Designing a nanobody against a Gracilibacillus DUF4440 protein

The target, a DUF4440 domain-containing protein from Gracilibacillus: MNENVKAHLQQLEESHLQSEVKSSSKKLAQILANDFQEIGSSGILINKAMCLEGGVDLDEMSLHNYQVEQLAPDVVLATYYVMNHSKERNTLRSSIWKYIDGRWQLSFHQGTITNLSLEEIKKSLVRPIRNVATSEITEIKASR

The starting nanobody: EVQLVESGGGLVQAGGSLRLSCVASGIDISKVNMAWYRQPPGNERDWVATIFLELIRYADSVKGRFTVSRDNAKNTLYLQMNSLEPEDTATYYCWDQLGDIWGQGTLVTVSS

Backbone model:
């Protein structure tokens, strides 16, 4: 994964969360793709128009453990953890970012309420295994 | 503080060429999505061209005529405009997507 792509998308993701808190319909409309869909933590389906018409929460949120996987040259899956300090509630998030009309746009977002801590999530990360049944796994463990 | 300053606009005959520059400070343009937009008189801003890392994209109306590039050492974004048409008359702006920062614009007038 290109680290510049990860850094750029993480900053856009953080700005997207702040835009929802601070309520800028113009900025949010620029970030969301026209086909944007969201699955809310309550199971409600949300589209771009509903996001632009929605109210503003002043919740203090922080984003952690941002991970990206490039699915195509112009499509990235992001997964991360969000702490809502105002509600003392944590969520696991997924986003699909697409490079559309010369900019990264958020095409899909889903949040799921979790009782797992950030530490527990970090411990459960699955590393890609290039050679799951061979010496590369043994070499990694033996390279002390 | 991010600042973007466009230059290179002017009056040019149809079929002619111009090169626009956008000098950036406060950001490293080699690492962010930078774009050119234009605002024709009395109209909204239209996307023209974008560069992000190895990704370069153009609006259909300018493909083959315009080339976006950057000089990382000078932290400068360029737009080379060839085969200009009267419909290209507009104020041209550079834009930093991450900060949502615009330059002041540079006017291009293409006479027939």
């Amino acid at each position: 994964m290109n680290e510049n792509v990860k850094a750029h998308l993480q900053q856009l993701e953080e700005s997207h969360l702040q835009s929802e808190v601070k309520s800028s319909s113009k900025k949010l409309a620029q970030i969301l793709a026209n086909d944007f869909q969201e699955i809310g933590s309550s199971g409600i389906l949300i589209n771009k128009a509903m996001c632009l018409e929605g109210g503003v929460d002043l919740d203090e949120m922080s984003l952690h453990n941002y991970q990206v996987e490039q699915l195509a040259p112009d499509v990235v899956l992001a997964t991360y953890y969000v702490m809502n300090h105002s509600k003392e509630r944590n969520t696991l998030r997924s986003s699909i970012w697409k490079y559309i009309d010369g900019r990264w746009q958020l095409s899909f977002h889903q949040g799921t309420i979790t009782n797992l801590s950030l530490e527990e999530i970090k411990k459960s990360l699955v590393r890609p295994i290039r050679n799951v049944a061979t010496s590369e796994i043994t070499e990694i463990k033996a390279s002390r | 503080e991010v600042q973007l300053v466009e230059s290179g606009g002017g009056l040019v005959q149809a079929g002619g060429s111009l090169r626009l520059s956008c000098v950036a400070s406060g950001i490293d343009i080699s690492k962010v999505n930078m774009a050119w937009y234009r605002q024709p008189p009395g109209n909204e801003r239209d996307w023209v061209a974008t560069i992000f890392l190895e990704l370069i994209r153009y609006a259909d109306s300018v493909k083959g005529r315009f080339t976006v590039s950057r000089d990382n050492a000078k932290n400068t974004l360029y737009l080379q405009m060839n085969s200009l048409e009267p419909e290209d008359t507009a104020t041209y702006y550079c834009w930093d997507q991450l900060g949502d920062i615009w330059g002041q614009g540079t006017l291009v007038t293409v006479s027939s």

The site combined a helical stretch of the target (N4, V5, H8, Q11 and L12), its helical residues K27 and Q30, and a segment where strand residues Y99, R103 and W104 flank loop residues D101 and G102. Numbering is sequential along each chain, with no antibody scheme applied. All structures and binding changes here are a model's predictions, not observations.

Each candidate was built from, and compared with, the working design: the best nanobody up to that point.

1. The first substitution was R to H at position 57 in CDR2, where the arginine lay against the target's Y99. By the model, this candidate was less likely to bind. It could not be placed reliably on the target, perhaps because histidine lacks the reach of arginine.

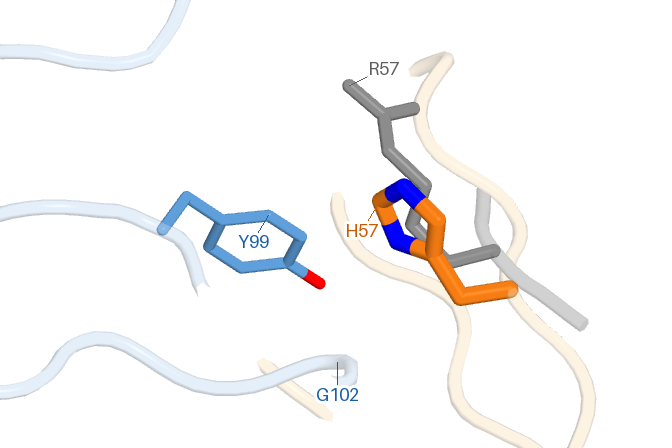
R to H at position 57 near the target's Y99 and G102, with the old side chain gray, the new one orange and target residues blue. The close-ups each come from a single predicted structure, whose polar contacts are dashed; the description keeps to bonds found in a majority of the models.

2. In CDR3, D to P at position 100 replaced an aspartate that only grazed the target's K27 and Q30. The result was a poorer predicted binder, with an uncertain binding position. Proline may have constrained the loop, or the negative charge may have been useful near K27.

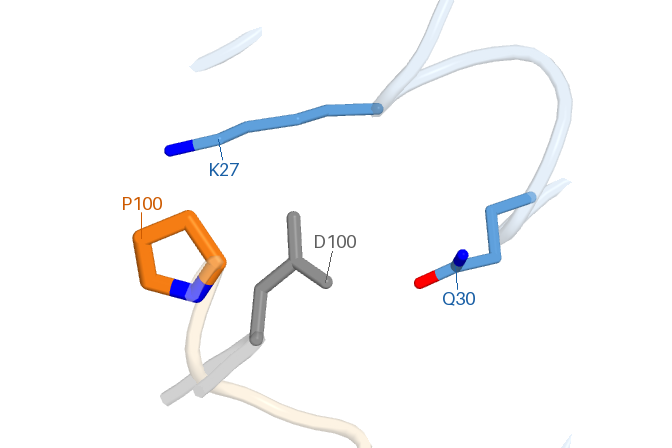
D to P at position 100, overlaid on the earlier design's pose, with the target's K27 and Q30.

3. Next came N to W at position 33 in CDR1. The asparagine rested against the target's Y99 and hydrogen-bonded both to it and to the backbone of G102. The candidate was less likely to bind, by the model, and found no dependable placement. A bulky indole probably could not reproduce the bonding of a small amide.

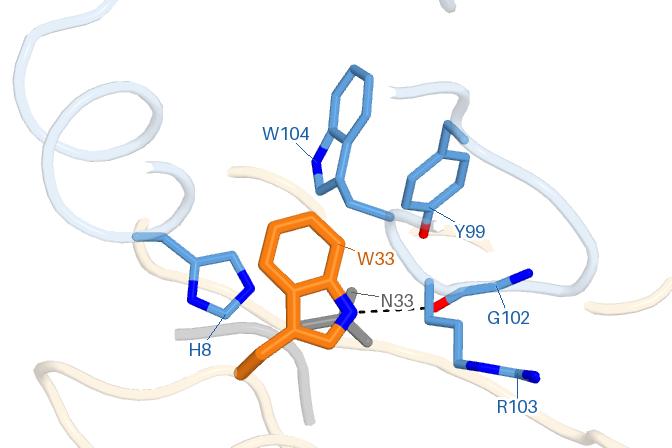
N to W at position 33, with the target's H8, Y99 and G102 to W104.

4. L to I at position 55 reshaped a CDR2 side chain that leaned on the target's Y99. Predicted binding was about the same, and the starting nanobody remained the working design. Isoleucine only brushed Y99, suggesting that this contact could loosen at little cost.

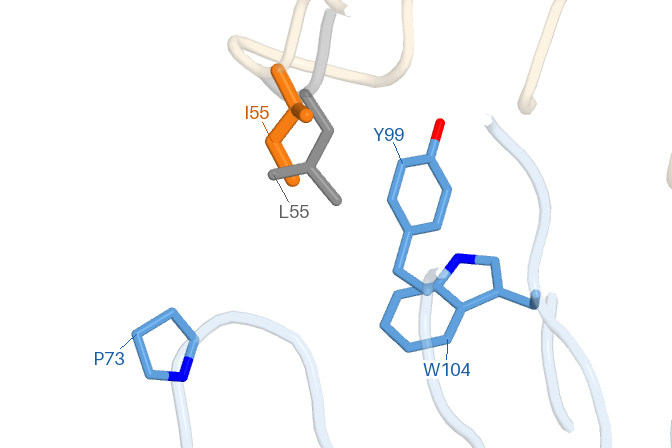
L to I at position 55, with the target's P73, Y99 and W104.

5. V to Q at position 32 altered a CDR1 residue in faint contact with the target's H8. This gave a better predicted binder, which became the working design. Glutamine touched H8 just as lightly, so the contacts did not explain the gain.

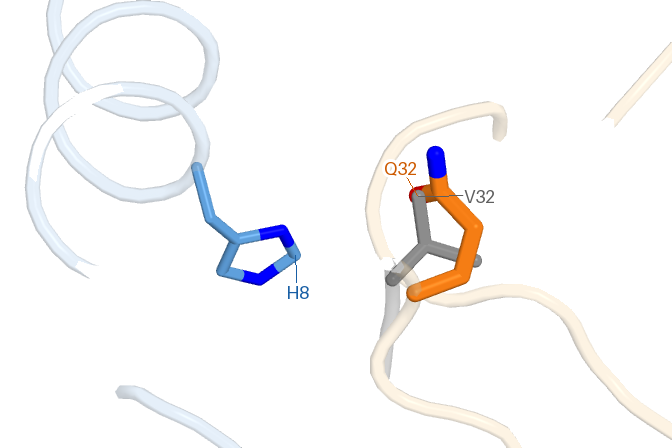
V to Q at position 32 beside the target's H8.

6. N to D at position 33 put an acid in place of the amide bonded to the target's Y99 and G102. By the model, binding became far less likely, and no trustworthy pose emerged. Aspartate is nearly the same size as asparagine but is charged and cannot donate a side-chain hydrogen bond, so size alone seemed insufficient here.

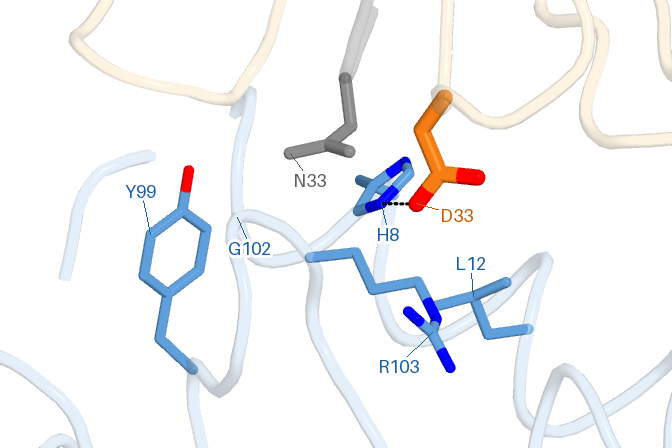
N to D at position 33, with the target's H8, L12, Y99, G102 and R103.

7. In CDR3, L to F at position 98 enlarged a residue nestled against the target's Q11 and L12. The candidate was a much poorer predicted binder. The model could not settle on a complex, possibly because a rigid ring fitted badly against the helix.

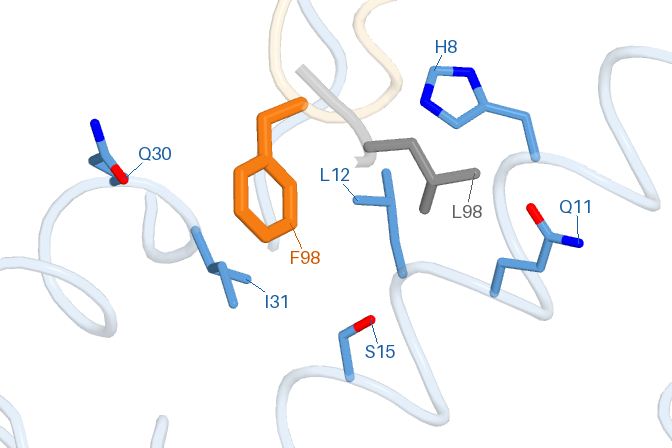
L to F at position 98, with the target's H8, Q11, L12, S15, Q30 and I31.

8. This candidate combined L to M at position 55 with L to I at position 98. The first leucine met the target's Y99, and the second its Q11 and L12. Together they made the nanobody far more likely to bind, by the model, and both entered the working design. Methionine kept the Y99 contact, while isoleucine held Q11 and L12 and added H8. Its branched shape may have suited the helix better, but neither substitution was tried alone, so the credit belonged to the pair.

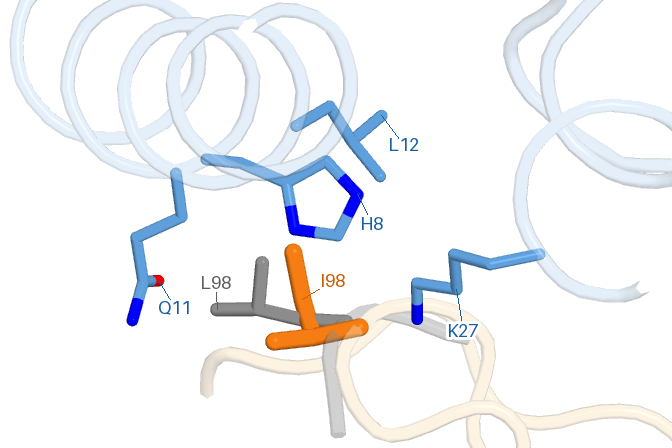
L to I at position 98, with the target's H8, Q11, L12 and K27.

9. F to I at position 52 exchanged a CDR2 ring that sat against the target's V5, H8 and W104. A far poorer predicted binder resulted, with no reliable docking. Isoleucine is also hydrophobic, but probably lacked the broad face needed to span the target's helix and strand.

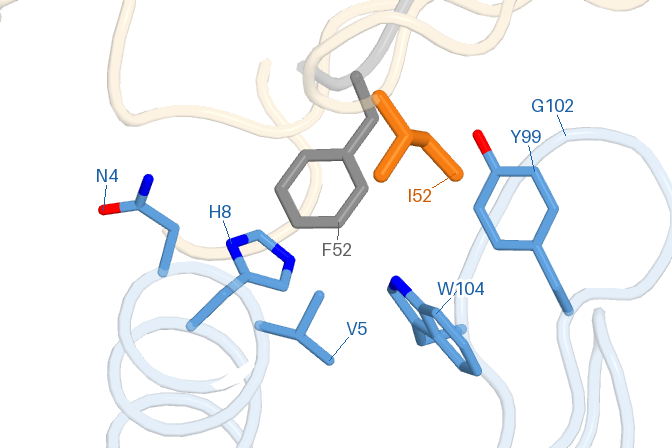
F to I at position 52, overlaid on the earlier design's pose, with the target's N4, V5, H8, Y99, G102 and W104.

10. N to D at position 33 was paired with L to I at position 53. The asparagine bonded to the target's Y99 and G102, and the CDR2 leucine touched its N4. The model judged binding much less likely and left the pose uncertain. Aspartate alone had already caused a large predicted loss, so little could be learned about the isoleucine.

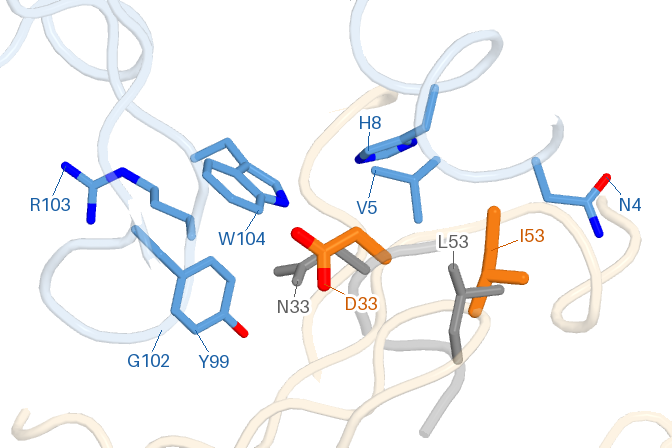
N to D at position 33 and L to I at position 53, with target residues including N4, Y99 and G102.

11. N to S at position 33 offered a smaller polar group in place of the asparagine linking the target's Y99 and G102. This was a much poorer predicted binder, without a credible placement. Serine may have been too short to reach both partners. Taken with tryptophan and aspartate, it suggested a need for both the length and the bonding pattern of asparagine.

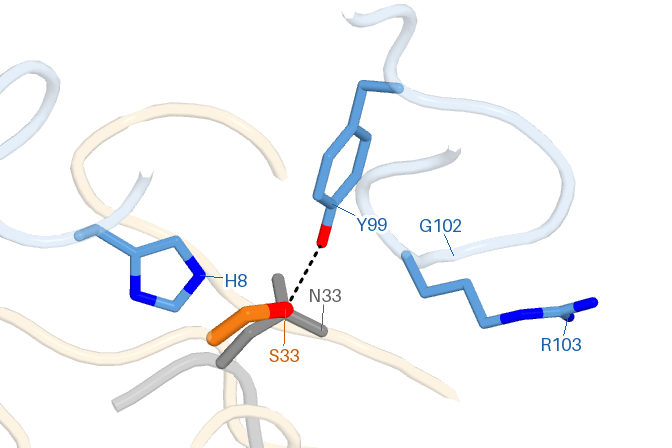
N to S at position 33, with the target's H8, Y99, G102 and R103.

12. R to T at position 57 replaced an arginine that, in the current working design, formed a salt bridge with the target's D74 as well as lying against Y99. The candidate was less likely to bind, by the model. Threonine lost the salt bridge and only skimmed Y99 and G102. As with histidine, a shorter side chain without a dependable positive charge appeared to serve less well.

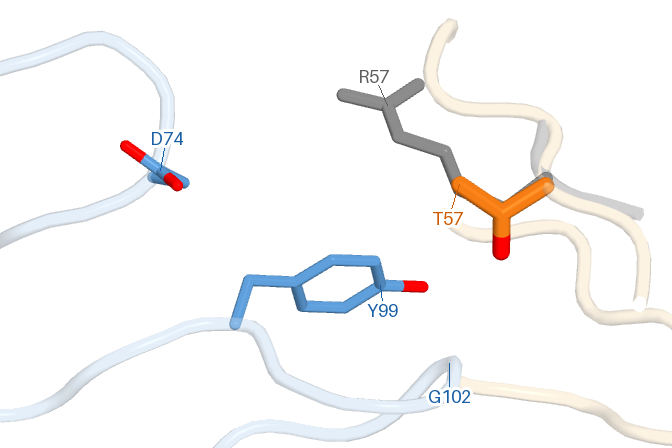
R to T at position 57, with the target's D74, Y99 and G102.

13. M to I at position 34 changed a CDR1 residue with no lasting target contact. The candidate was a better predicted binder and took over as the working design. Isoleucine made no lasting contact either, but the nanobody's M55 now reached the target's W104. This position usually points into a nanobody's core, so altered internal packing may have shifted the binding loops.

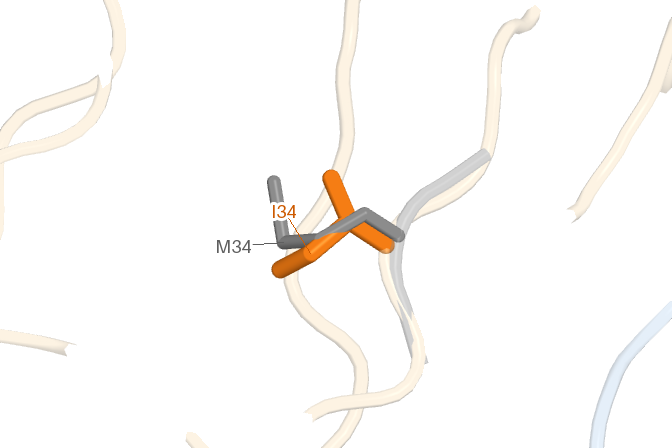
M to I at position 34, with no target residue close enough to be drawn.

14. Q to L at position 97 and I to Y at position 98 were made together in CDR3. The glutamine touched the target's L12 and R103 and hydrogen-bonded to the W104 backbone, while the isoleucine covered H8, Q11 and L12. By the model, the pair made binding far less likely, and no clear pose remained. Leucine's side chain cannot hydrogen-bond, and tyrosine echoed the ring tried earlier at 98. Either or both could have been responsible.

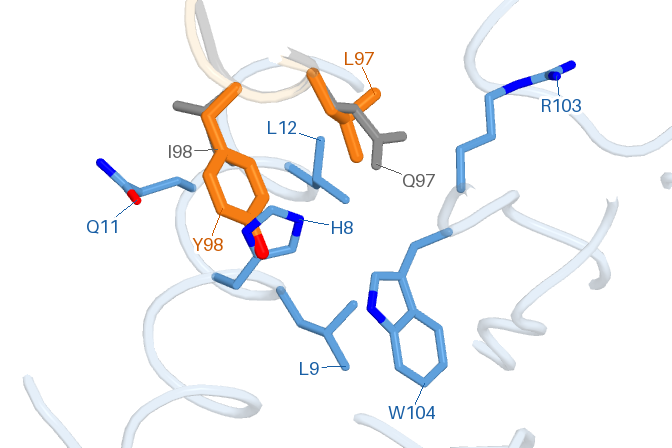
Q to L at position 97 and I to Y at position 98, overlaid on the earlier design's pose, with target residues including H8, Q11, L12, R103 and W104.

15. K to N at position 31 accompanied L to M at position 53. The CDR1 lysine lightly brushed the target's N4 and H8, and the leucine rested on its N4 and V5. The combination was a far poorer predicted binder. Both new residues contacted N4, but position 53 no longer met V5. Losing that hydrophobic contact or the lysine's charge may have mattered, though the two effects could not be separated.

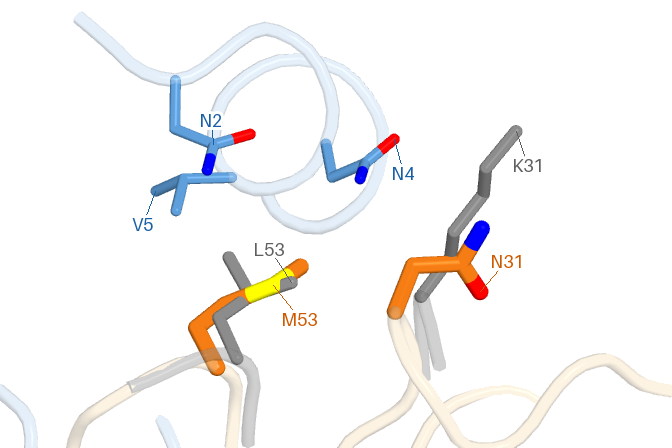
K to N at position 31 and L to M at position 53, with the target's N2, N4 and V5.

16. T to I at position 50 replaced a CDR2 threonine that sat against the target's G102 and hydrogen-bonded to its backbone. The nanobody became much less likely to bind, by the model, and its placement was unresolved. Isoleucine keeps the branching but trades the hydroxyl for extra hydrocarbon, which probably removed the bond and crowded the target's loop.

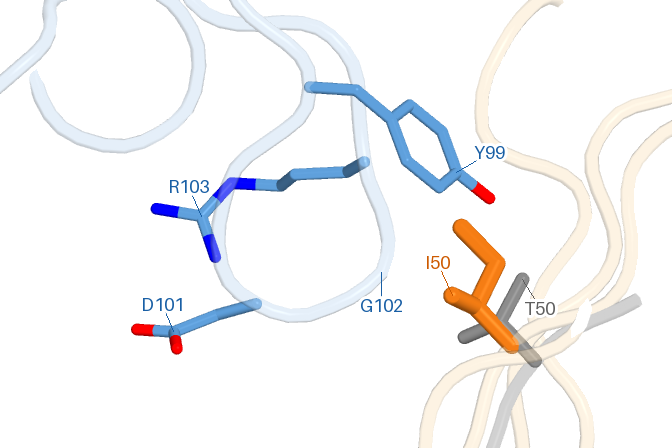
T to I at position 50, overlaid on the earlier design's pose, with the target's Y99 and D101 to R103.

The best design overall was candidate 13, a far better predicted binder than the start, with a confidently modelled interface. It carried V to Q at position 32, M to I at 34, L to M at 55 and L to I at 98.

Its sequence: EVQLVESGGGLVQAGGSLRLSCVASGIDISKQNIAWYRQPPGNERDWVATIFLEMIRYADSVKGRFTVSRDNAKNTLYLQMNSLEPEDTATYYCWDQIGDIWGQGTLVTVSS

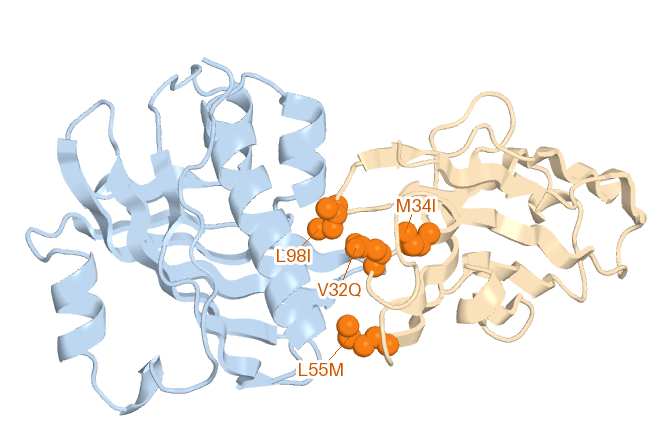
The final complex, with the target pale blue, the nanobody pale orange and side chains that differ from the start as orange spheres.

For this target, the predictions favored small, neutral hydrogen-bonding side chains around its Y99 and G102, supplied by the nanobody's N33 and T50. They also favored an aromatic ring at nanobody position 52, spanning the target's V5, H8 and W104, and a long arginine at 57 beside its Y99. Aliphatic residues completed the patch: the nanobody's L53 against N4 and V5, its M55 against Y99 and W104, and its I98 against H8, Q11 and L12.

The nanobody's Q97 bonded to the target's W104 backbone, though it was never changed alone. Its W47 and W95, both untested, covered the target's D101 and G102 and its Q30 and R103, respectively. Glutamine at 32 and isoleucine at 34 were favored despite little or no direct contact. The predictions argued against a larger, smaller or acidic residue at nanobody position 33, losing the hydroxyl at 50 or the ring at 52, shortening 57, and placing an aromatic at 98 or proline at 100.